Interviewer: What is the target?

Designer: It is the flagellar protein FliT from Clostridium, or possibly one domain of it. The site is largely helical, with hydrophobic patches among charged side chains and a stretch rich in lysine and arginine.

Interviewer: The target's sequence is: MDLDECLETYKAITLELIEKTKHGEDLEELLAQRSKVINEIGNIDFSKEELKNKISDLLILELDSELQSLVKAEKIKTKKQIDALRKNREARKNYGKIQEKPNFFSARS

The starting design, a 79-residue minibinder, is: MSSKSSKKIEKAIEEAREIREELYDLFEEVKEMKKESKDDDDDEEEASKLLKKIKKLIKLDVKTMKQSLYLRGVIGEDQ

Here is the predicted structure of the unmutated complex.
């Protein structure tokens, strides 16, 4: 597999990662495939300038930046879910003031 | 030029680190909420789902950044 095929495969996998991240789908297989392609790139002889030009032409680093931004967006969504859970729990505690003291210190106290 | 590319790489690394740190903080927060929710199965289950989601996000962030840094390191040992 030559360098062009490897980089186009990396790009295609990254595009799939972006789409599946938006929909909360499982990403394990795609991440493994991307690692495999990176290992194959490491086994190919090329100049650094050749690699740099091909990565630039394919906009691969821009796609990687987009994926990083999606992780950040998912973190923000997760924080909102945590805040909602906390609010709902606090509302229920105010109506049923039950002091729960299970063995919180069972490992240390 | 090389300095500019190096700064972009450093910024991306720092952003990934900040995302991971915040995800770990969120993980610990939800872990505490799960302990406090032992008396409510729905809250405990929701907290467990959030813990799994945070772990998946941490893994995604770590793996995608490592893979991206490999390419940036090969082309951008100075970029």
């Amino acid at each position: 597999m030559d360098l062009d095929e490897c980089l186009e495969t990396y790009k295609a996998i990254t595009l799939e990662l972006i789409e599946k991240t938006k929909h909360g789908e499982d990403l394990e297989e795609l991440l493994a495939q991307r690692s495999k392609v990176i290992n194959e790139i490491g086994n190919i002889d090329f100049s650094k300038e050749e690699l740099k030009n091909k990565i630039s032409d394919l906009l691969i680093l821009e796609l990687d930046s987009e994926l990083q931004s999606l992780v950040k967006a998912e973190k923000i969504k997760t924080k909102k879910q945590i805040d909602a859970l906390r609010k709902n729990r606090e509302a229920r505690k105010n109506y049923g003031k039950i002091q729960e003291k299970p063995n919180f210190f069972s490992a240390r106290s | 030029m090389s300095s500019k590319s190096s700064k972009k790489i450093e910024k991306a690394i720092e952003e990934a680190r900040e995302i991971r740190e915040e995800l770990y903080d969120l993980f610990e927060e939800v872990k505490e909420m799960k302990k406090e929710s032992k008396d409510d199965d729905d809250d405990e289950e929701e907290a467990s789902k959030l813990l799994k989601k945070i772990k998946k996000l941490i893994k995604l962030d770590v793996k995608t950044m490592k893979q991206s840094l490999y390419l940036r390191g090969v082309i951008g040992e100075d970029q």

How should I read the results?

Designer: All structures and binding effects here are computed, not measured. Each variant is compared with the reference, the best design so far.

Interviewer: Can D39H be regarded as beneficial for engaging the target?

Designer: No, it is predicted to be inconsequential. This binder loop position makes no lasting contact as aspartate or histidine. The starting design remains the reference.

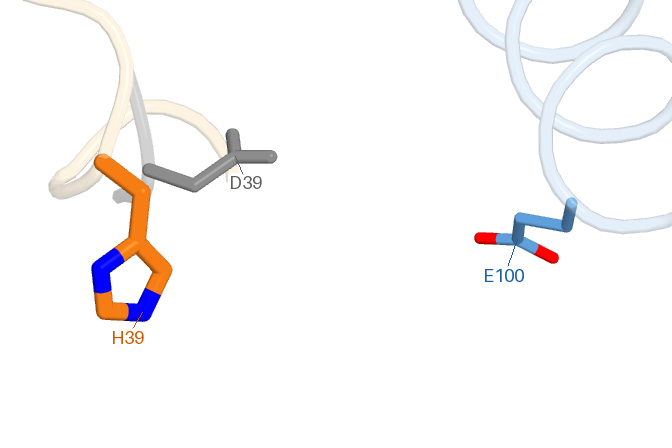
D39H near target Glu100, with the old side chain gray, the new one orange and target residues blue. Dashes in these pictures mark polar contacts in a single prediction; the description keeps to bonds found in a majority of the models.

Interviewer: Is V30Y/K63F likely to make the binder stickier?

Designer: No, likely less sticky, so it is dropped. Binder Val30 rests against target Ile82, a contact the bulkier tyrosine loses, perhaps because it cannot fit. Phe63 meets target Leu31 as the lysine does, but binder Gln67 loses its hydrogen bond to that leucine's backbone. Either replacement could be responsible.

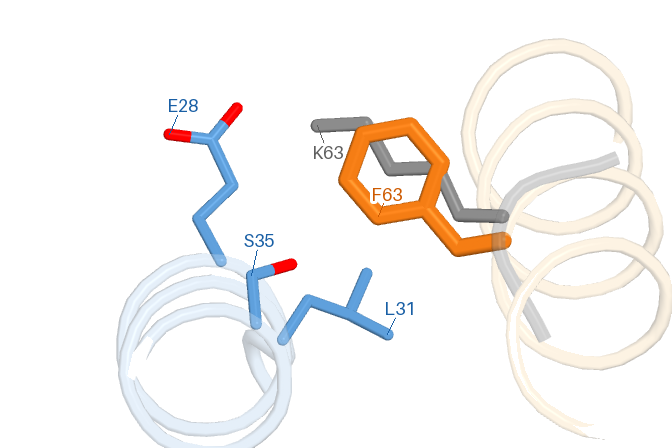
K63F with target Glu28, Leu31 and Ser35.

Interviewer: Tighter or looser binding after E29D/L57A?

Designer: Much looser, by prediction, and the reference stands. Binder Glu29 lies against target Ile82 and forms a salt bridge with Arg86, which the shorter aspartate hardly reaches. In the second helix, alanine gives up binder Leu57's contact with target Glu74. Both positions probably need their length.

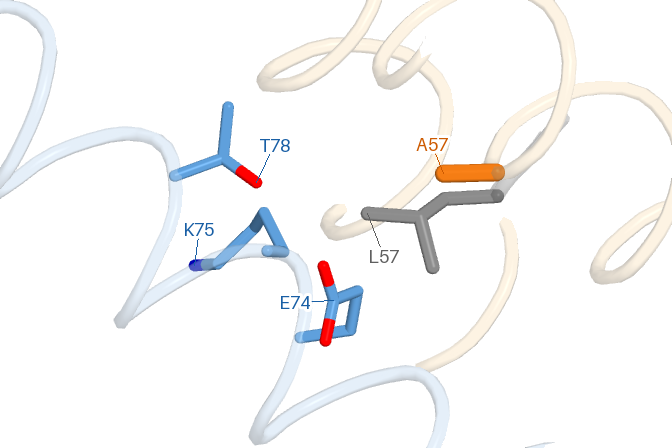
L57A with target Glu74, Lys75 and Thr78.

Interviewer: Statement: S37A would impair recognition of the target. True?

Designer: Not true; predicted recognition improves, and this becomes the reference. Serine and alanine both only graze target Arg89, so the explanation may lie with their neighbours. Binder Glu36 gains a backbone hydrogen bond with Arg89, Asp39 gains a salt bridge to it, and Met33 reaches target Ile82. The end of the first helix may simply settle better.

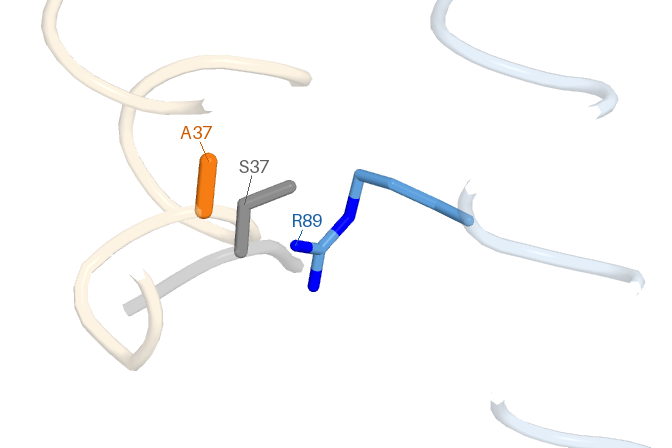
S37A beside target Arg89.

Interviewer: Does K59R/L71M benefit engagement?

Designer: No, it is predicted to be detrimental and is not kept. Arg59 preserves the binder lysine's salt bridge to target Glu28 but loses its contact with Leu31. Met71 still meets target Tyr10 and Ile55, exchanging Ile38 for Ile41. Branched leucine may suit that hydrophobic patch better, though the variant also loses the bridge from binder Asp39 to target Arg89.

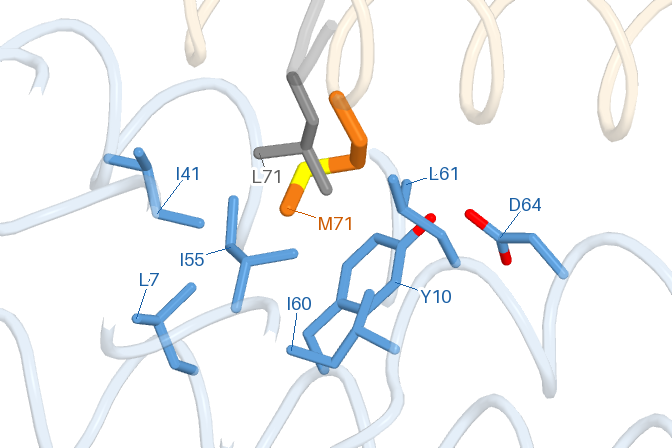
L71M among target residues including Tyr10, Ile41 and Ile55.

Interviewer: Would E22Q/S68G make it stickier?

Designer: No, likely less sticky, so the reference holds. Binder Glu22's salt bridge with target Lys75 becomes a hydrogen bond from neutral glutamine. Glycine removes the hydroxyl that binder Ser68 offers target Asp64, and it generally destabilizes helices. Either loss could matter.

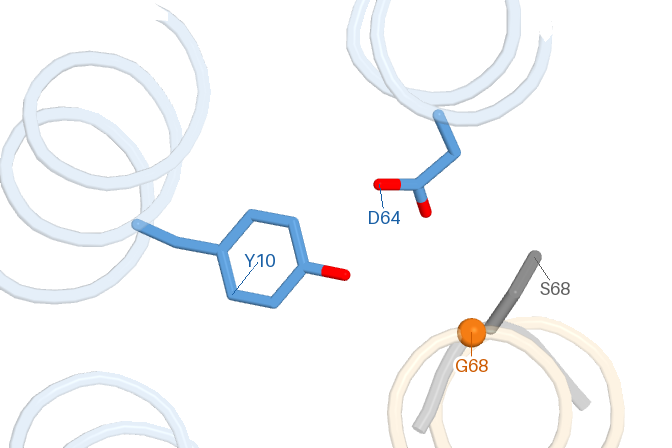
S68G with target Tyr10 and Asp64.

Interviewer: Tighter or looser with D78Q?

Designer: Neither, really, in the prediction. Asp78, in the binder's tail, only brushes target Lys52, and glutamine finds no regular partner. There seems little to lose here, and the reference is unchanged.

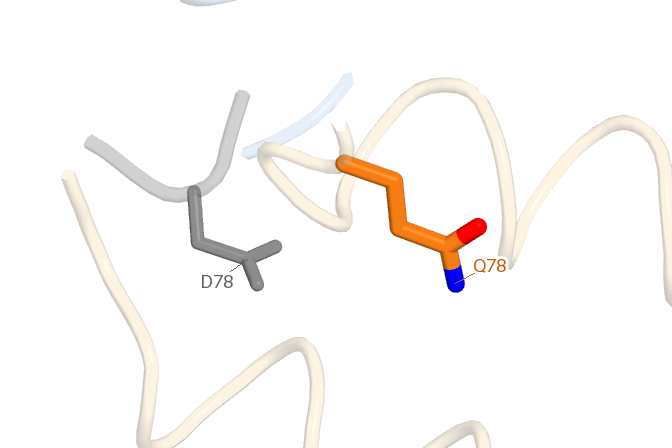
D78Q, with the old binder laid onto the new pose and no target residue close enough to draw.

Interviewer: Suppose I say A47Q/L60A impairs recognition. True?

Designer: True, predicted recognition suffers, and the pair is set aside. Gln47 makes fuller contact with target Leu85 than alanine does. But binder Leu60 nestles among target Thr21, Leu27 and Val71, and Ala60 scarcely reaches the surface. Emptying that hydrophobic spot is the likelier cause.

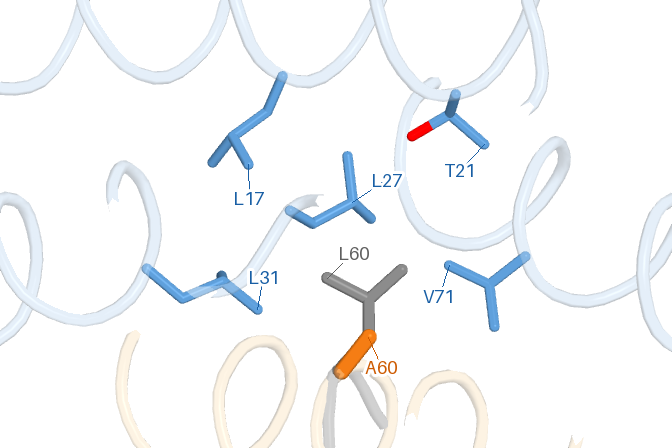
L60A with target Leu17, Thr21, Leu27, Leu31 and Val71.

Interviewer: Can E15R/K56R be considered beneficial?

Designer: Yes, it is predicted to help, and both replacements join the reference. Binder Glu15 and Lys56 only skim the target. Arg15 lies against target Gln68, and Arg56 against Gly24 and Leu27 in a target loop. Arginine's reach and flat end may turn glancing contacts into firm ones, though the credit cannot be divided.

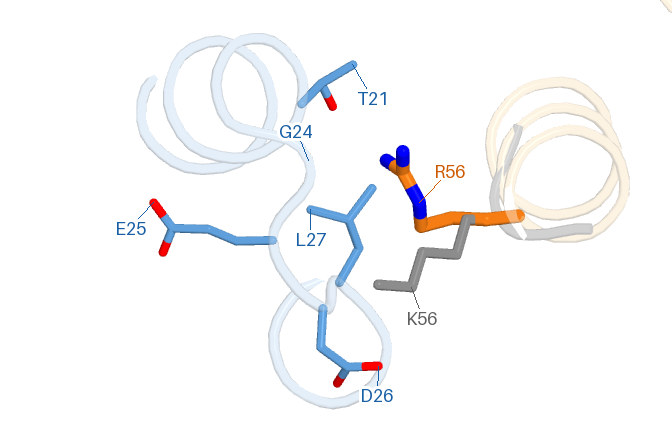
K56R with target Thr21, Gly24, Glu25, Asp26 and Leu27.

Interviewer: Is L26W/D78I likely to add stickiness?

Designer: No, the binder is likely less sticky, and neither is kept. Trp26 retains the leucine's contacts with target Lys79 and Ile82 and adds Lys75 and Thr78. However, binder Glu22 loses its salt bridge to Lys75, and Glu29 leaves Ile82, so the large ring may crowd its neighbours. Binder position 78 stays out of contact.

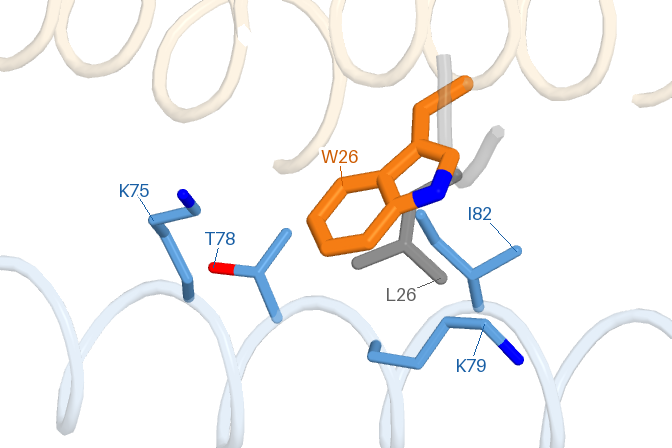
L26W with target Lys75, Thr78, Lys79 and Ile82.

Interviewer: Does A37L/S68D tighten or loosen binding?

Designer: It loosens predicted binding greatly, so the reference stays. Leu37, like the alanine, hardly meets the target. Asp68 replaces the binder serine's hydrogen bond to target Asp64 with a negative charge beside that same acid. Repulsion is the likeliest explanation, although binder Glu22 and Leu23 also lose contact with target Lys75.

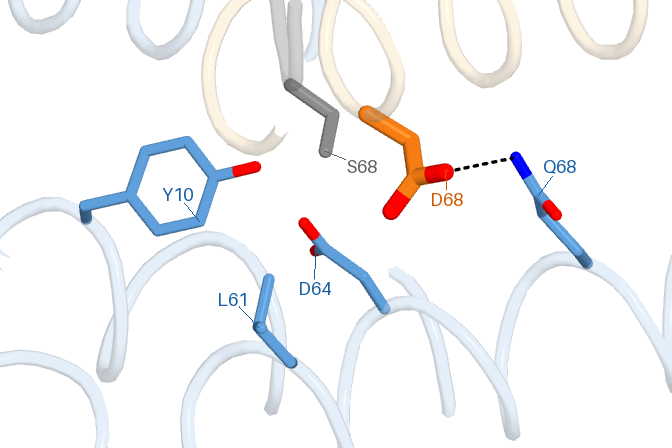
S68D with target Tyr10, Leu61, Asp64 and Gln68.

Interviewer: Statement: A37D/D78N would harm recognition. True?

Designer: Not true; predicted recognition stays steady, and the reference is retained. Asp37 forms a salt bridge with target Arg89 that alanine cannot, but binder Asp39 and Glu36 lose their bonds to it. The arginine seems merely to change partners. Asn78 stays clear of the target, like the aspartate.

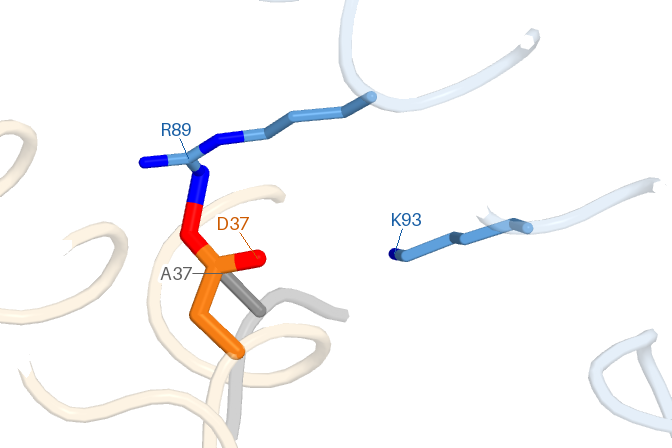
A37D with target Arg89 and Lys93.

Interviewer: Is K8R/A12G beneficial for engagement?

Designer: No, it is predicted to be detrimental and is discarded. Binder position 8 has no lasting contact either way, while glycine loses Ala12's faint touch on target Gln68. Binder Gln67 also loses its hydrogen bond to the backbone of target Leu31. The local contacts explain little; glycine may loosen the first helix.

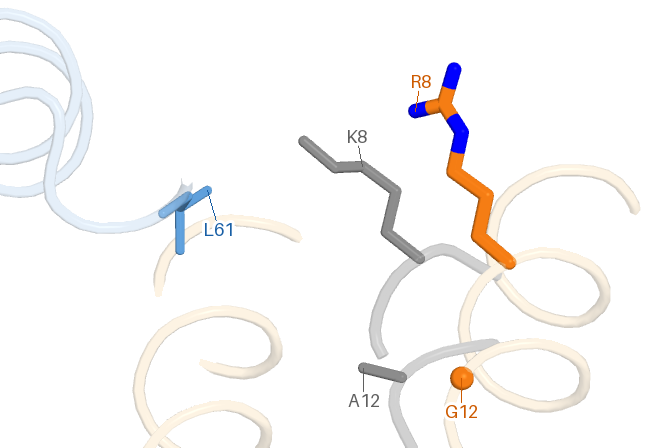
A12G and K8R, with target Leu61.

Interviewer: Should A12Y/T64A make the binder stickier?

Designer: Yes, likely stickier, and this becomes the reference. Where Ala12 only brushes target Gln68, tyrosine settles against it and adds a backbone hydrogen bond. Ala64 loses the threonine's close fit with target Arg34 and Leu67 but keeps the backbone hydrogen bond with Arg34. Binder Lys63 also gains a salt bridge to target Glu28. Tyrosine's broad surface and alanine's preference for helices could both contribute.

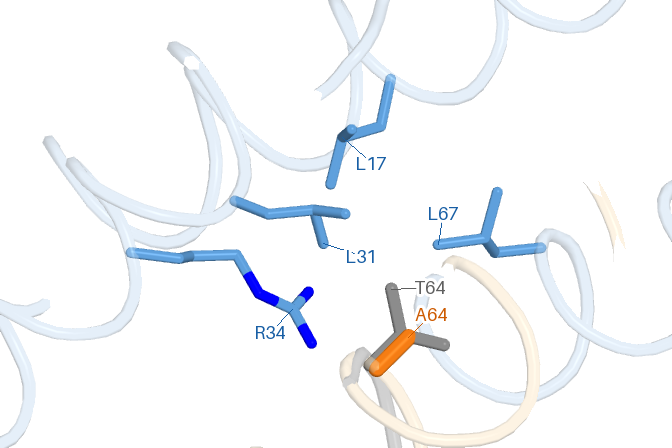
T64A with target Leu17, Leu31, Arg34 and Leu67.

Interviewer: Tighter or looser after R15E/I75V?

Designer: Neither, by prediction, so the reference stands. Glu15 touches target Gln68 as the arginine does and adds a salt bridge to Lys72. Val75 keeps the isoleucine's contact with target Lys52 and trades Leu51 for Ile55. Unless the effects cancel, binder position 15 does not need arginine here.

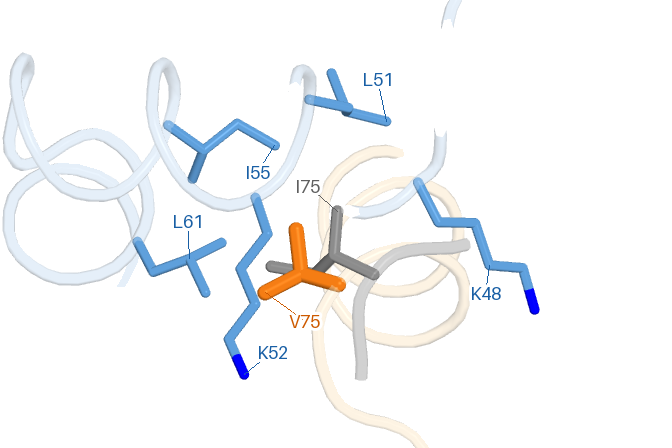
I75V with target Lys48, Leu51, Lys52, Ile55 and Leu61.

Interviewer: Would it be true to say E29I/V74I impairs recognition?

Designer: No, predicted recognition holds steady, and the reference is unchanged. Ile29 loses the glutamate's bridge to target Arg86 and most of its contact with Ile82, but also removes a negative charge near target Asp83. Ile74 keeps the valine's contact with target Leu51 and adds Phe46. Gains and losses may balance. This also suggests that L57A matters more in E29D/L57A, though neither is isolated.

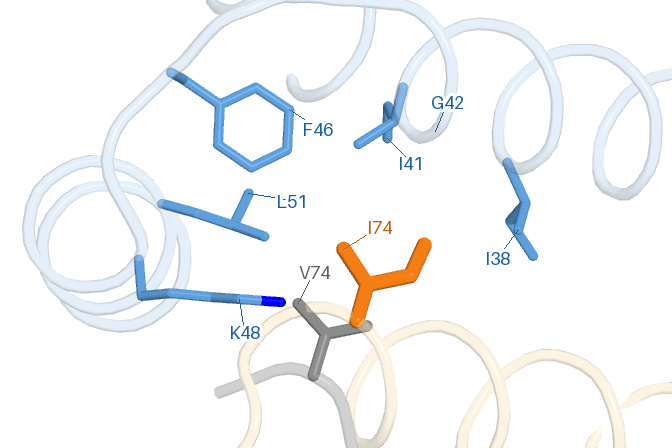
V74I with target residues including Ile38, Phe46 and Leu51.

Interviewer: Which design is best overall?

Designer: The one carrying A12Y/E15R/S37A/K56R/T64A. It is predicted to bind far better than the start, with a confidently modelled interface.

Its sequence is: MSSKSSKKIEKYIERAREIREELYDLFEEVKEMKKEAKDDDDDEEEASKLLKKIKRLIKLDVKAMKQSLYLRGVIGEDQ

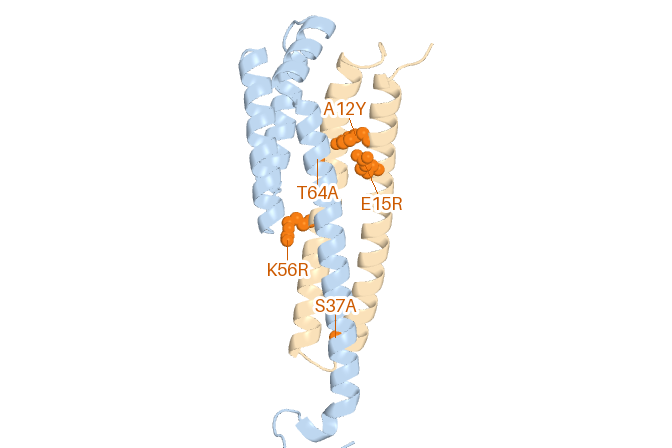
The final complex, with the target pale blue, the binder pale orange and side chains that differ from the start as orange spheres.

Interviewer: What does this target want from a binder?

Designer: The predictions favor two helices with well-fitted hydrophobic side chains. Binder Leu26, Val30, Met33 and Leu50 gather around target Ile82, Leu57 lies along Glu74, and Leu60 fills the spot between Thr21, Leu27 and Val71. Further along, binder Leu71, Val74 and Ile75 cover target Tyr10, Leu51 and Ile55.

Around these, they favor complementary polar groups: binder acids facing target Lys75, Arg89 and Arg92, lysines facing Glu28, Gln67 bonding to Arg34, and Ser68 to Asp64. At the edges, the best design has tyrosine at 12, arginine at 56 and alanine at 37 and 64, though only Ala37's benefit is isolated.

With the caution that these come from paired replacements, the predictions argue against shrinking Leu57 or Leu60, large rings at 26 or 30, glycine at 12 or 68, and especially an acid beside target Asp64. They also suggest that a new contact is worth little when it displaces an existing one.